The target is the flagellar secretion chaperone FliS from Alcaligenaceae.

Target sequence: MNTAYSVYGKNPVKAYAKVGLETKVLSASPEELLTIMLEAVQSCVIKARLYFQNGDIAKRGENISKAISIIKAGLIPSINEDAGEVAKNMILSFELMAQHLLNANMKQQEALLDTVETMLKDITDAWKTATATATANGK

Starting minibinder sequence: MSKFDIEIVDQVLNKGSLYKDLSPEEVRDLLVKLAYLLIGDVPDGDSEEDKALQKTKKEIEEKLKKGEATDRELADFFKKVIKANMQ

The two are predicted to dock like this:
Amino acid sequence: MNTAYSVYGKNPVKAYAKVGLETKVLSASPEELLTIMLEAVQSCVIKARLYFQNGDIAKRGENISKAISIIKAGLIPSINEDAGEVAKNMILSFELMAQHLLNANMKQQEALLDTVETMLKDITDAWKTATATATANGK
Amino acid sequence: MSKFDIEIVDQVLNKGSLYKDLSPEEVRDLLVKLAYLLIGDVPDGDSEEDKALQKTKKEIEEKLKKGEATDRELADFFKKVIKANMQ
């Protein structure tokens, strides 16, 4: 006749009901994934600039294409466009970055990478600051 | 601080999640796509760090072929690959 108090003391049920928590520990969070993708694009752009300077057209194109793929297949689909104007502006900025990257490669205009690098750095720094601040303030 | 800096910080702190509530399957799918994009970026060098990362690359490749790579393993590997390429 101790079922109610066994439930109170039965943290095993509570532990197993934390399947979502266990999944979170074993998987990457969407927040962490977005950070990884932002930094991967930064890396691709840095390499593309080096290959512009070295005259290696094939490696330049490879890195530009990789950056565009991460933006279009990873970053843009991960943004919650219903979160408001800042989310829509981020999506538009990523679309603009992808267009600048394509044009930089097609028109051989290394200077178009400057705009991408600046926009990407601004978004990445703001994202890292916001997540660090949220952790300090609430969690 | 740019306009993005202020707006992104305000959004995260006060207005709700900026990113989608991706399912574990969607997170997994993106990590696997990133693996095929980033695995070729492991440096070729002879430093101890580069050699350790090359060994991890081989382990990740085998696990990807078997469907056994965990999200945590992929995420941790990518952070190292990205760091190695930004130096």

All structures and binding outcomes here come from computed models of the complex, not from measurements.

Problem: Should the binder edit asparagine 85 to glutamate, in helix 4, go into affinity maturation?

Solution: No; it is predicted to undermine binding. Asn85 hydrogen-bonds to the target's Lys47, whereas Glu85 forms a salt bridge with that lysine and a hydrogen bond to target Ser43. These contacts look favorable and do not explain the loss. The starting design remains the parent, on which the next edit is made.

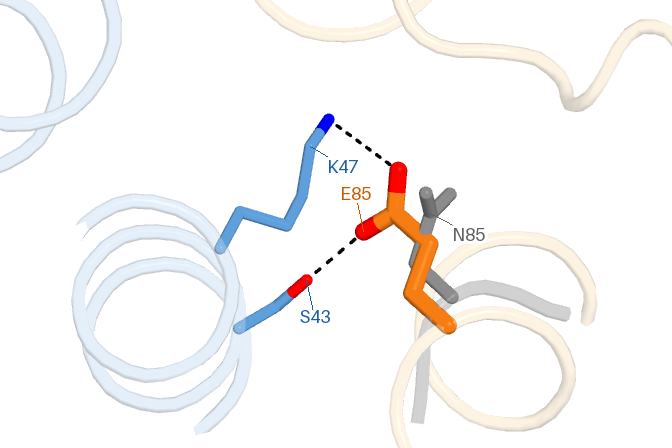
Asparagine 85 to glutamate, with the old side chain in gray, the new one in orange, and target Ser43 and Lys47 in blue. The close-ups each come from a single predicted structure, whose polar contacts are dashed; the text follows the consensus of the predictions, so the two can differ.

Problem: Is the variant with glutamate 7 to arginine, in helix 1, worse at binding than the parent?

Solution: No, it is predicted to be equivalent. Either side chain only grazes target Val86, which may be why reversing the charge matters so little. Binder Arg72 gains a contact with target Leu26, but the parent stays.

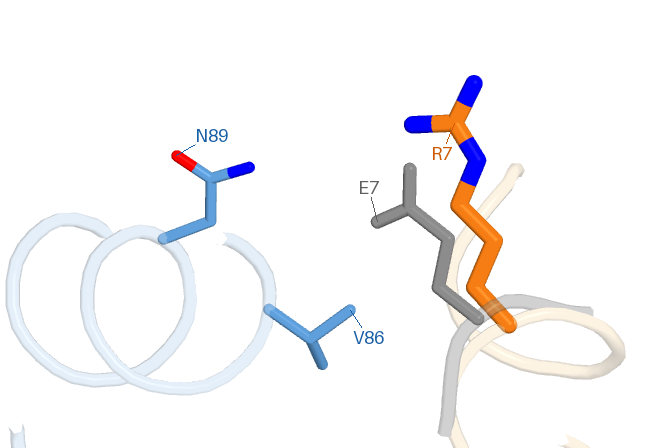
Glutamate 7 to arginine, beside target Val86 and Asn89.

Problem: Rank the loop edit tyrosine 19 to isoleucine against the parent: which binds more strongly?

Solution: The variant is predicted to be stronger, and it becomes the parent. Like tyrosine, isoleucine lies against target Pro30, Glu31 and Trp127, and binder Val27 now also reaches Pro30. The smaller, branched side chain may let this region settle more snugly.

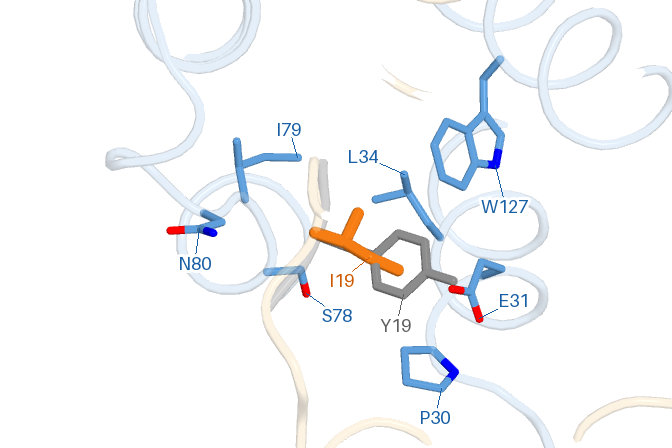
Tyrosine 19 to isoleucine, among target residues including Pro30, Glu31 and Trp127.

Problem: With Ile19 in place, should asparagine 85 to glutamate go into affinity maturation?

Solution: No; modelled binding again suffers, and Asn85 stays. Glutamate once more trades the hydrogen bond to target Lys47 for a salt bridge and adds a hydrogen bond to target Ser43. A new charge pair need not be a gain, perhaps because charged groups are costly to pull out of water.

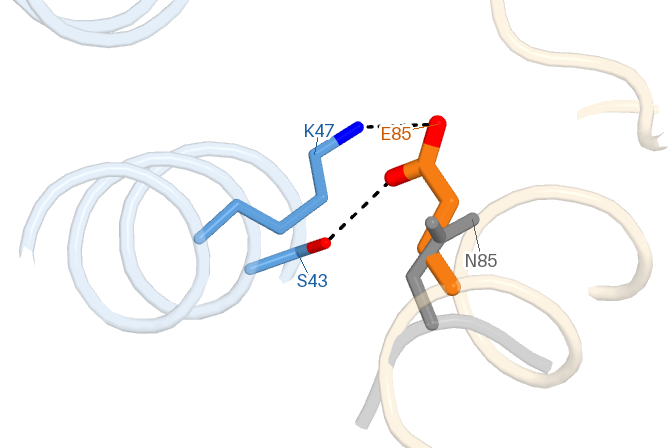
Asparagine 85 to glutamate on the Ile19 parent, with target Ser43 and Lys47.

Problem: Does leucine 13 to valine, in helix 1, make binding worse than the parent's?

Solution: No, the two are equivalent in the prediction. Leucine touches target Thr133 and Ala134, while the shorter valine reaches only Thr133. The alanine contact seems dispensable, and the parent is unchanged.

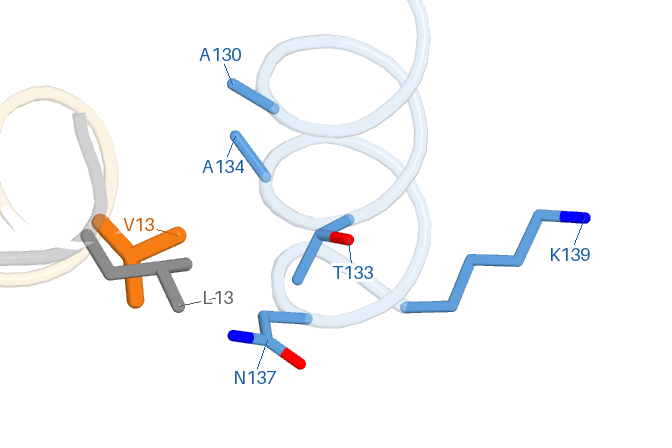
Leucine 13 to valine, near target Ala130, Thr133 and Ala134.

Problem: Which binds more strongly, the parent or the loop variant leucine 18 to phenylalanine?

Solution: The parent does in the models, so Leu18 is kept. Leucine nestles against target Ala87, Met90 and Trp127, with a backbone hydrogen bond to Asn80. Phenylalanine keeps all this and adds target Ile79 and Val86, but binder Leu22 and Val27 both lose target Pro30. The bulkier ring may gain its contacts by displacing its neighbors.

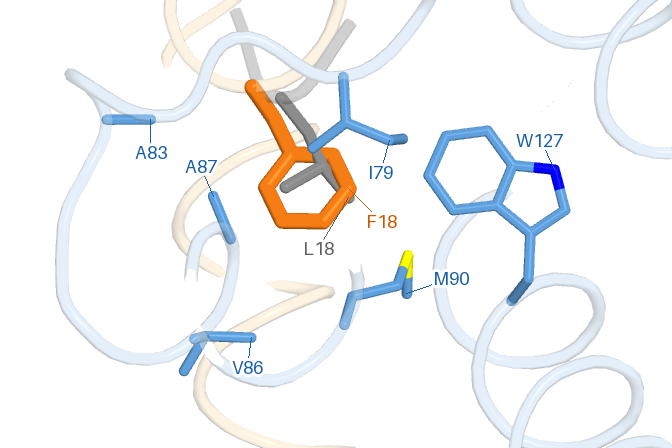
Leucine 18 to phenylalanine, with target Ile79, Val86, Ala87, Met90 and Trp127.

Problem: Does arginine 72 to glutamate, in helix 4, belong in the affinity-maturation round?

Solution: No; it is expected to weaken binding and is dropped. Arg72 forms a salt bridge with target Glu32, whereas Glu72 merely brushes target Val25. The likely cost is losing a positive partner for that acidic spot on the target.

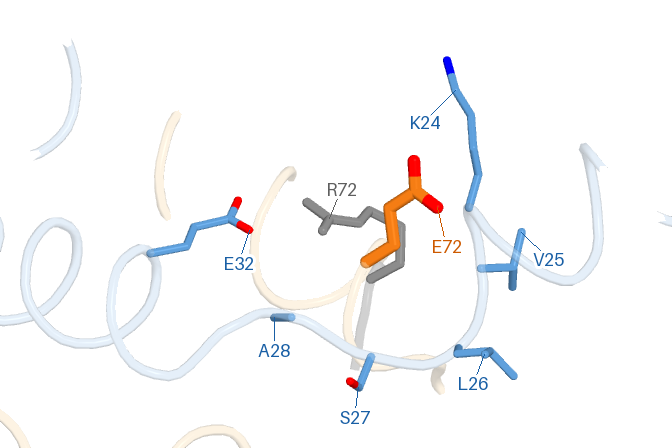
Arginine 72 to glutamate, with target Val25, Leu26, Ser27 and Glu32.

Problem: Is the variant with aspartate 5 to glycine, in helix 1, worse at binding than the parent?

Solution: No, it is predicted to be far better, and it becomes the parent. Both residues only skim target Asp122 and Ala126, but their neighbors shift. Binder Ser2 gains a hydrogen bond to Asp122, and binder Met1 and Val9 reach target Thr129 and Ala126, respectively. Binder Glu7 loses target Val86, and binder Gln11 loses its hydrogen bond to target Ala83. Although glycine usually destabilizes a helix, removing a negative side chain near Asp122 may let the binder's N-terminus draw closer.

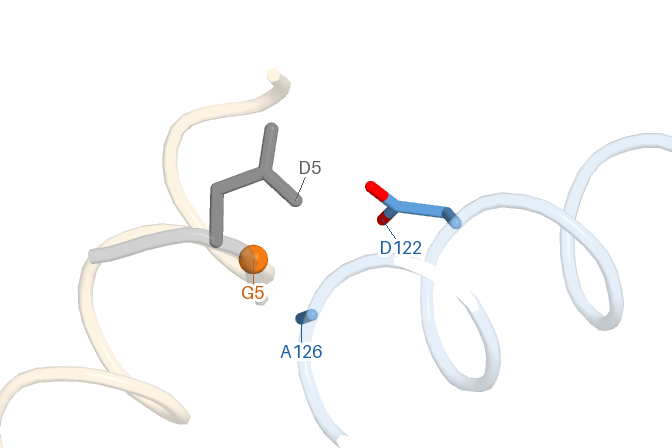
Aspartate 5 to glycine, opposite target Asp122 and Ala126.

Problem: Rank phenylalanine 78 to leucine, in helix 4, against the parent: which binds more strongly?

Solution: The variant appears stronger in the models and is carried forward. Both side chains rest on target Ile36, and binder Leu37 gains a contact with target Ile70. Leucine stays hydrophobic with less bulk, possibly allowing the binder's helices a closer fit.

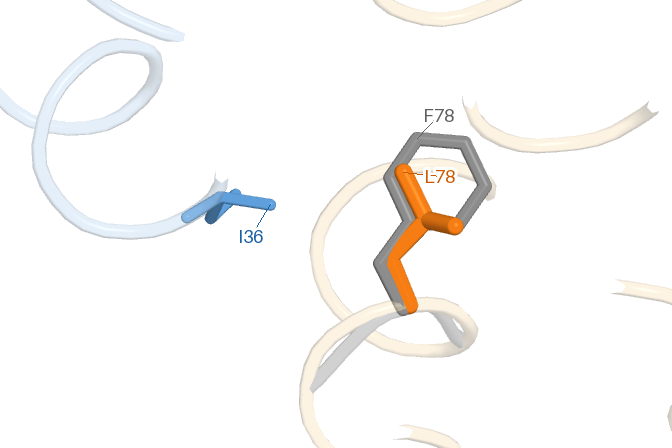
Phenylalanine 78 to leucine, against target Ile36.

Problem: Should the loop edit isoleucine 19 to threonine go into affinity maturation?

Solution: It is optional; predicted binding seems unaffected, and Ile19 stays. Isoleucine contacts target Pro30, Glu31, Leu34 and Trp127. Threonine gives up Pro30 but hydrogen-bonds to Glu31, which may compensate. Both are compact and branched, so shape may matter more here than polarity.

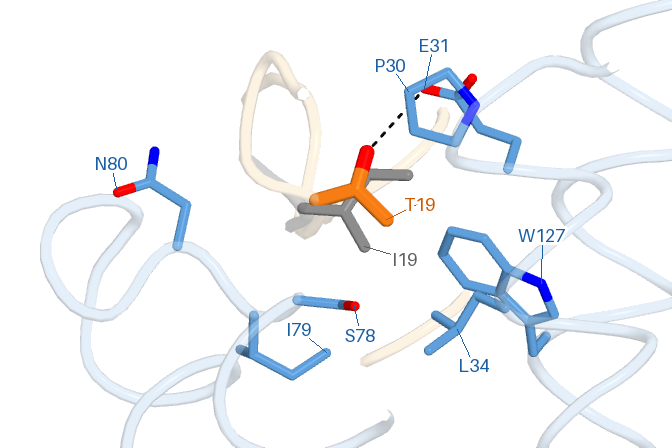
Isoleucine 19 to threonine, with target Pro30, Glu31, Leu34 and Trp127.

Problem: Is the loop variant threonine 70 to methionine worse at binding than the parent?

Solution: Yes, it is predicted to be far worse, and it is set aside. Thr70 leans on target Leu26, while methionine finds no lasting partner. Contacts also rearrange along binder helix 2, where Asp41 loses its salt bridge to target Lys47. Such distant changes suggest that threonine helps set how the whole binder sits.

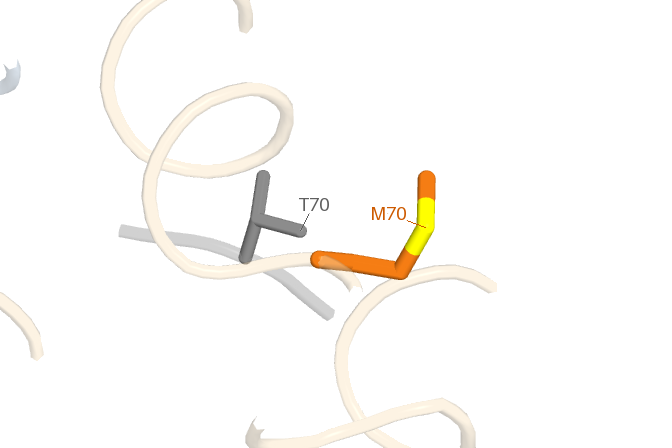
Threonine 70 to methionine, with the old binder overlaid on the new pose and no target residue near enough to draw.

Problem: Which binds more strongly, the parent or the loop variant glutamate 68 to aspartate?

Solution: Neither; they look equivalent in the models, and the parent stays. Neither acid makes steady contact with the target, so shortening the side chain plausibly matters little. Binder Ile8 loses touch with target Met90 at no evident cost.

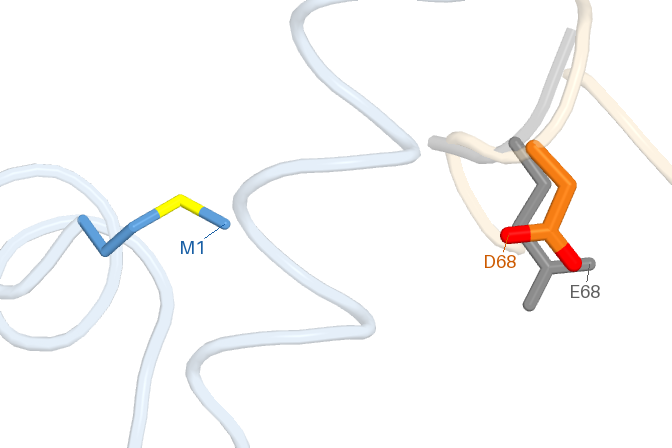
Glutamate 68 to aspartate, shown with the target's Met1.

Problem: Should glycine 5 to aspartate go into affinity maturation, now that the parent has Leu78?

Solution: No; it is predicted to undermine binding, so Gly5 stays. Glycine sits lightly by target Asp122 and Ala126, while aspartate holds no steady contact. Binder Met1 loses target Ala126 and Thr129, and binder Ser2 loses its hydrogen bond to Asp122. This reversal supports the idea that aspartate keeps the N-terminus away, whether by charge or by size.

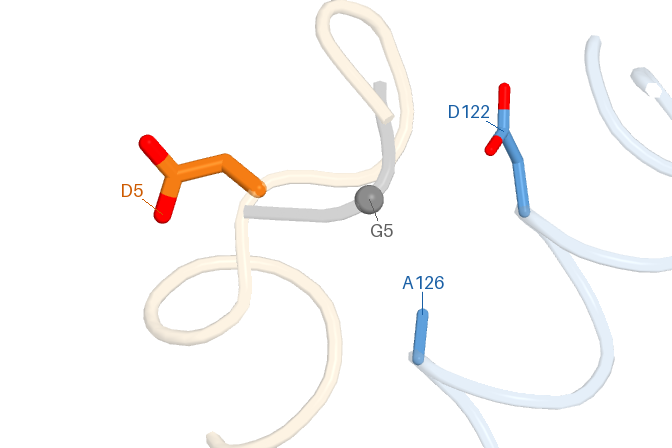
Glycine 5 to aspartate, opposite target Asp122 and Ala126.

Problem: Does leucine 13 to glutamate make binding worse than the parent's?

Solution: No, computed binding is equivalent, and Leu13 is retained. Glutamate loses target Ala134 and a backbone hydrogen bond to target Lys139, but it still touches Thr133 and now hydrogen-bonds to it. Together with the valine variant, this suggests a tolerant spot on helix 1.

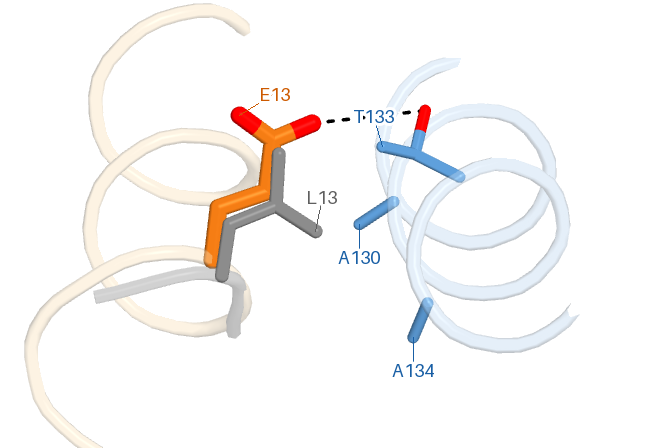
Leucine 13 to glutamate, near target Ala130, Thr133 and Ala134.

Problem: Rank aspartate 71 to serine, in helix 4, against the parent: which binds more strongly?

Solution: Neither is predicted to have the edge, so the parent stands. Asp71 touches target Ser27 and shares a backbone hydrogen bond with Leu26. Serine instead hydrogen-bonds to target Glu22 and the backbone of Ala28, while binder Leu34 and Leu37 lose target Met37 and Ile70, respectively. The gains and losses may cancel.

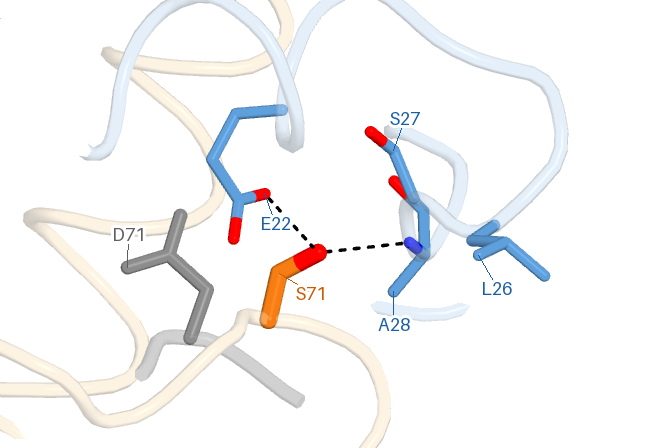
Aspartate 71 to serine, with target Glu22, Leu26, Ser27 and Ala28.

Problem: Does glutamine 11 to tyrosine, in helix 1, belong in the affinity-maturation round?

Solution: It is optional; modelled binding is about the same, and Gln11 stays. Glutamine meets target Val86, whereas tyrosine meets Ala83. The ring seems only to exchange one small nonpolar contact for another.

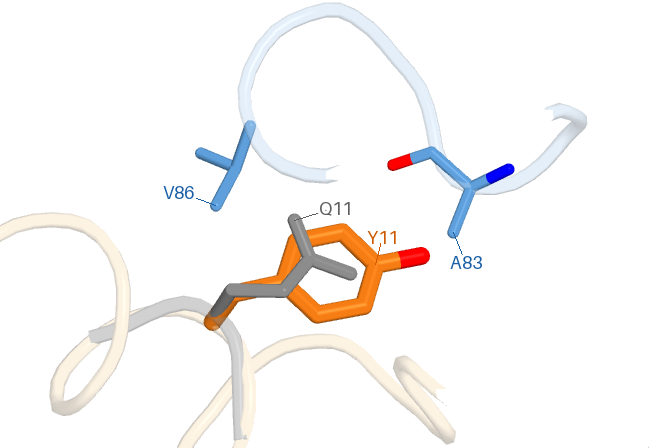
Glutamine 11 to tyrosine, beside target Ala83 and Val86.

Problem: Is the loop variant leucine 22 to tryptophan worse at binding than the parent?

Solution: No, it is predicted to be equivalent, and it is not adopted. Leucine touches target Pro30, while tryptophan reaches Leu33 and Ser78 instead. Binder Leu30 gains target Met37 and Gly74, but binder Ile19 loses target Leu34. The large ring apparently fits without a net benefit.

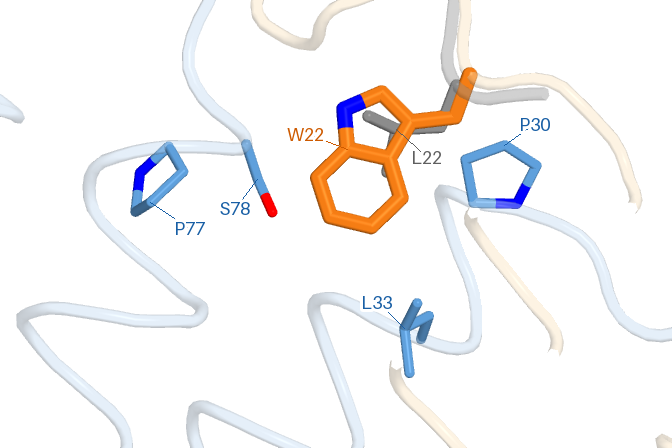
Leucine 22 to tryptophan, with target Pro30, Leu33, Pro77 and Ser78.

Problem: Which binds more strongly, the parent or the helix 2 variant leucine 31 to phenylalanine?

Solution: Neither; the predictions look equivalent, and Leu31 stays. Leucine contacts target Leu33, and phenylalanine adds Ala28 and Ile36. Binder Leu22 loses target Pro30 and binder Val27 loses target Ala28, so the ring may simply redistribute the packing.

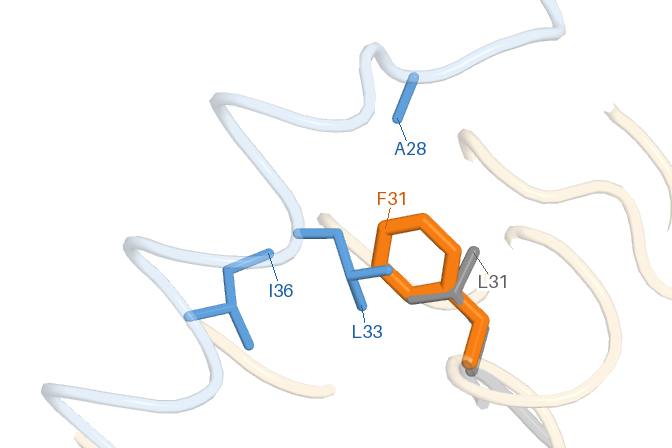
Leucine 31 to phenylalanine, with target Ala28, Leu33 and Ile36.

The best design overall combines tyrosine 19 to isoleucine, aspartate 5 to glycine and phenylalanine 78 to leucine. It is predicted to bind far better than the start, and its interface is modelled with confidence.

Final sequence: MSKFGIEIVDQVLNKGSLIKDLSPEEVRDLLVKLAYLLIGDVPDGDSEEDKALQKTKKEIEEKLKKGEATDRELADFLKKVIKANMQ

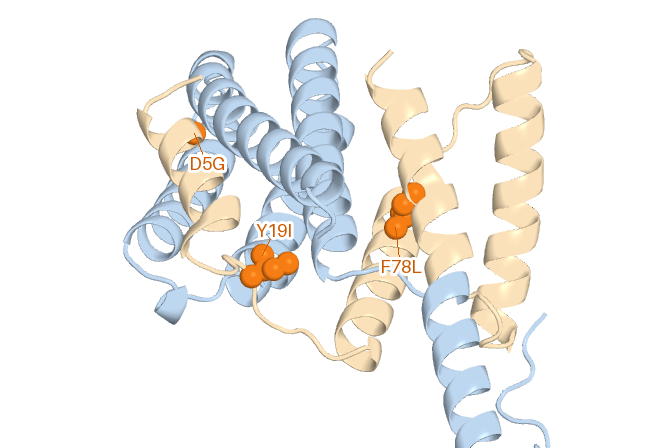
The final complex, with the target in pale blue, the binder in pale orange and the side chains that differ from the start as orange spheres.

Against FliS, the predictions favor a broad hydrophobic interface with side chains of moderate size at key spots. Binder position 18 suits leucine against target Met90 and Trp127, position 19 suits isoleucine or threonine beside target Glu31 and Trp127, and position 78 suits leucine on target Ile36. Binder Phe4, Ile8, Val9, Val12, Leu30, Leu34 and Ile82 supply further nonpolar contacts, though no variant tests them.

The models also favor glycine at binder position 5 near target Asp122, threonine at 70 against target Leu26, positive arginine at 72 facing target Glu32, and neutral asparagine at 85 beside target Lys47. They argue against the acidic residues tried at 5, 72 and 85, the aromatic rings tried at 18, 19 and 78, and methionine at 70. Binder positions 7, 11, 13, 22, 31, 68 and 71 accept the edits tried without a clear change in predicted binding.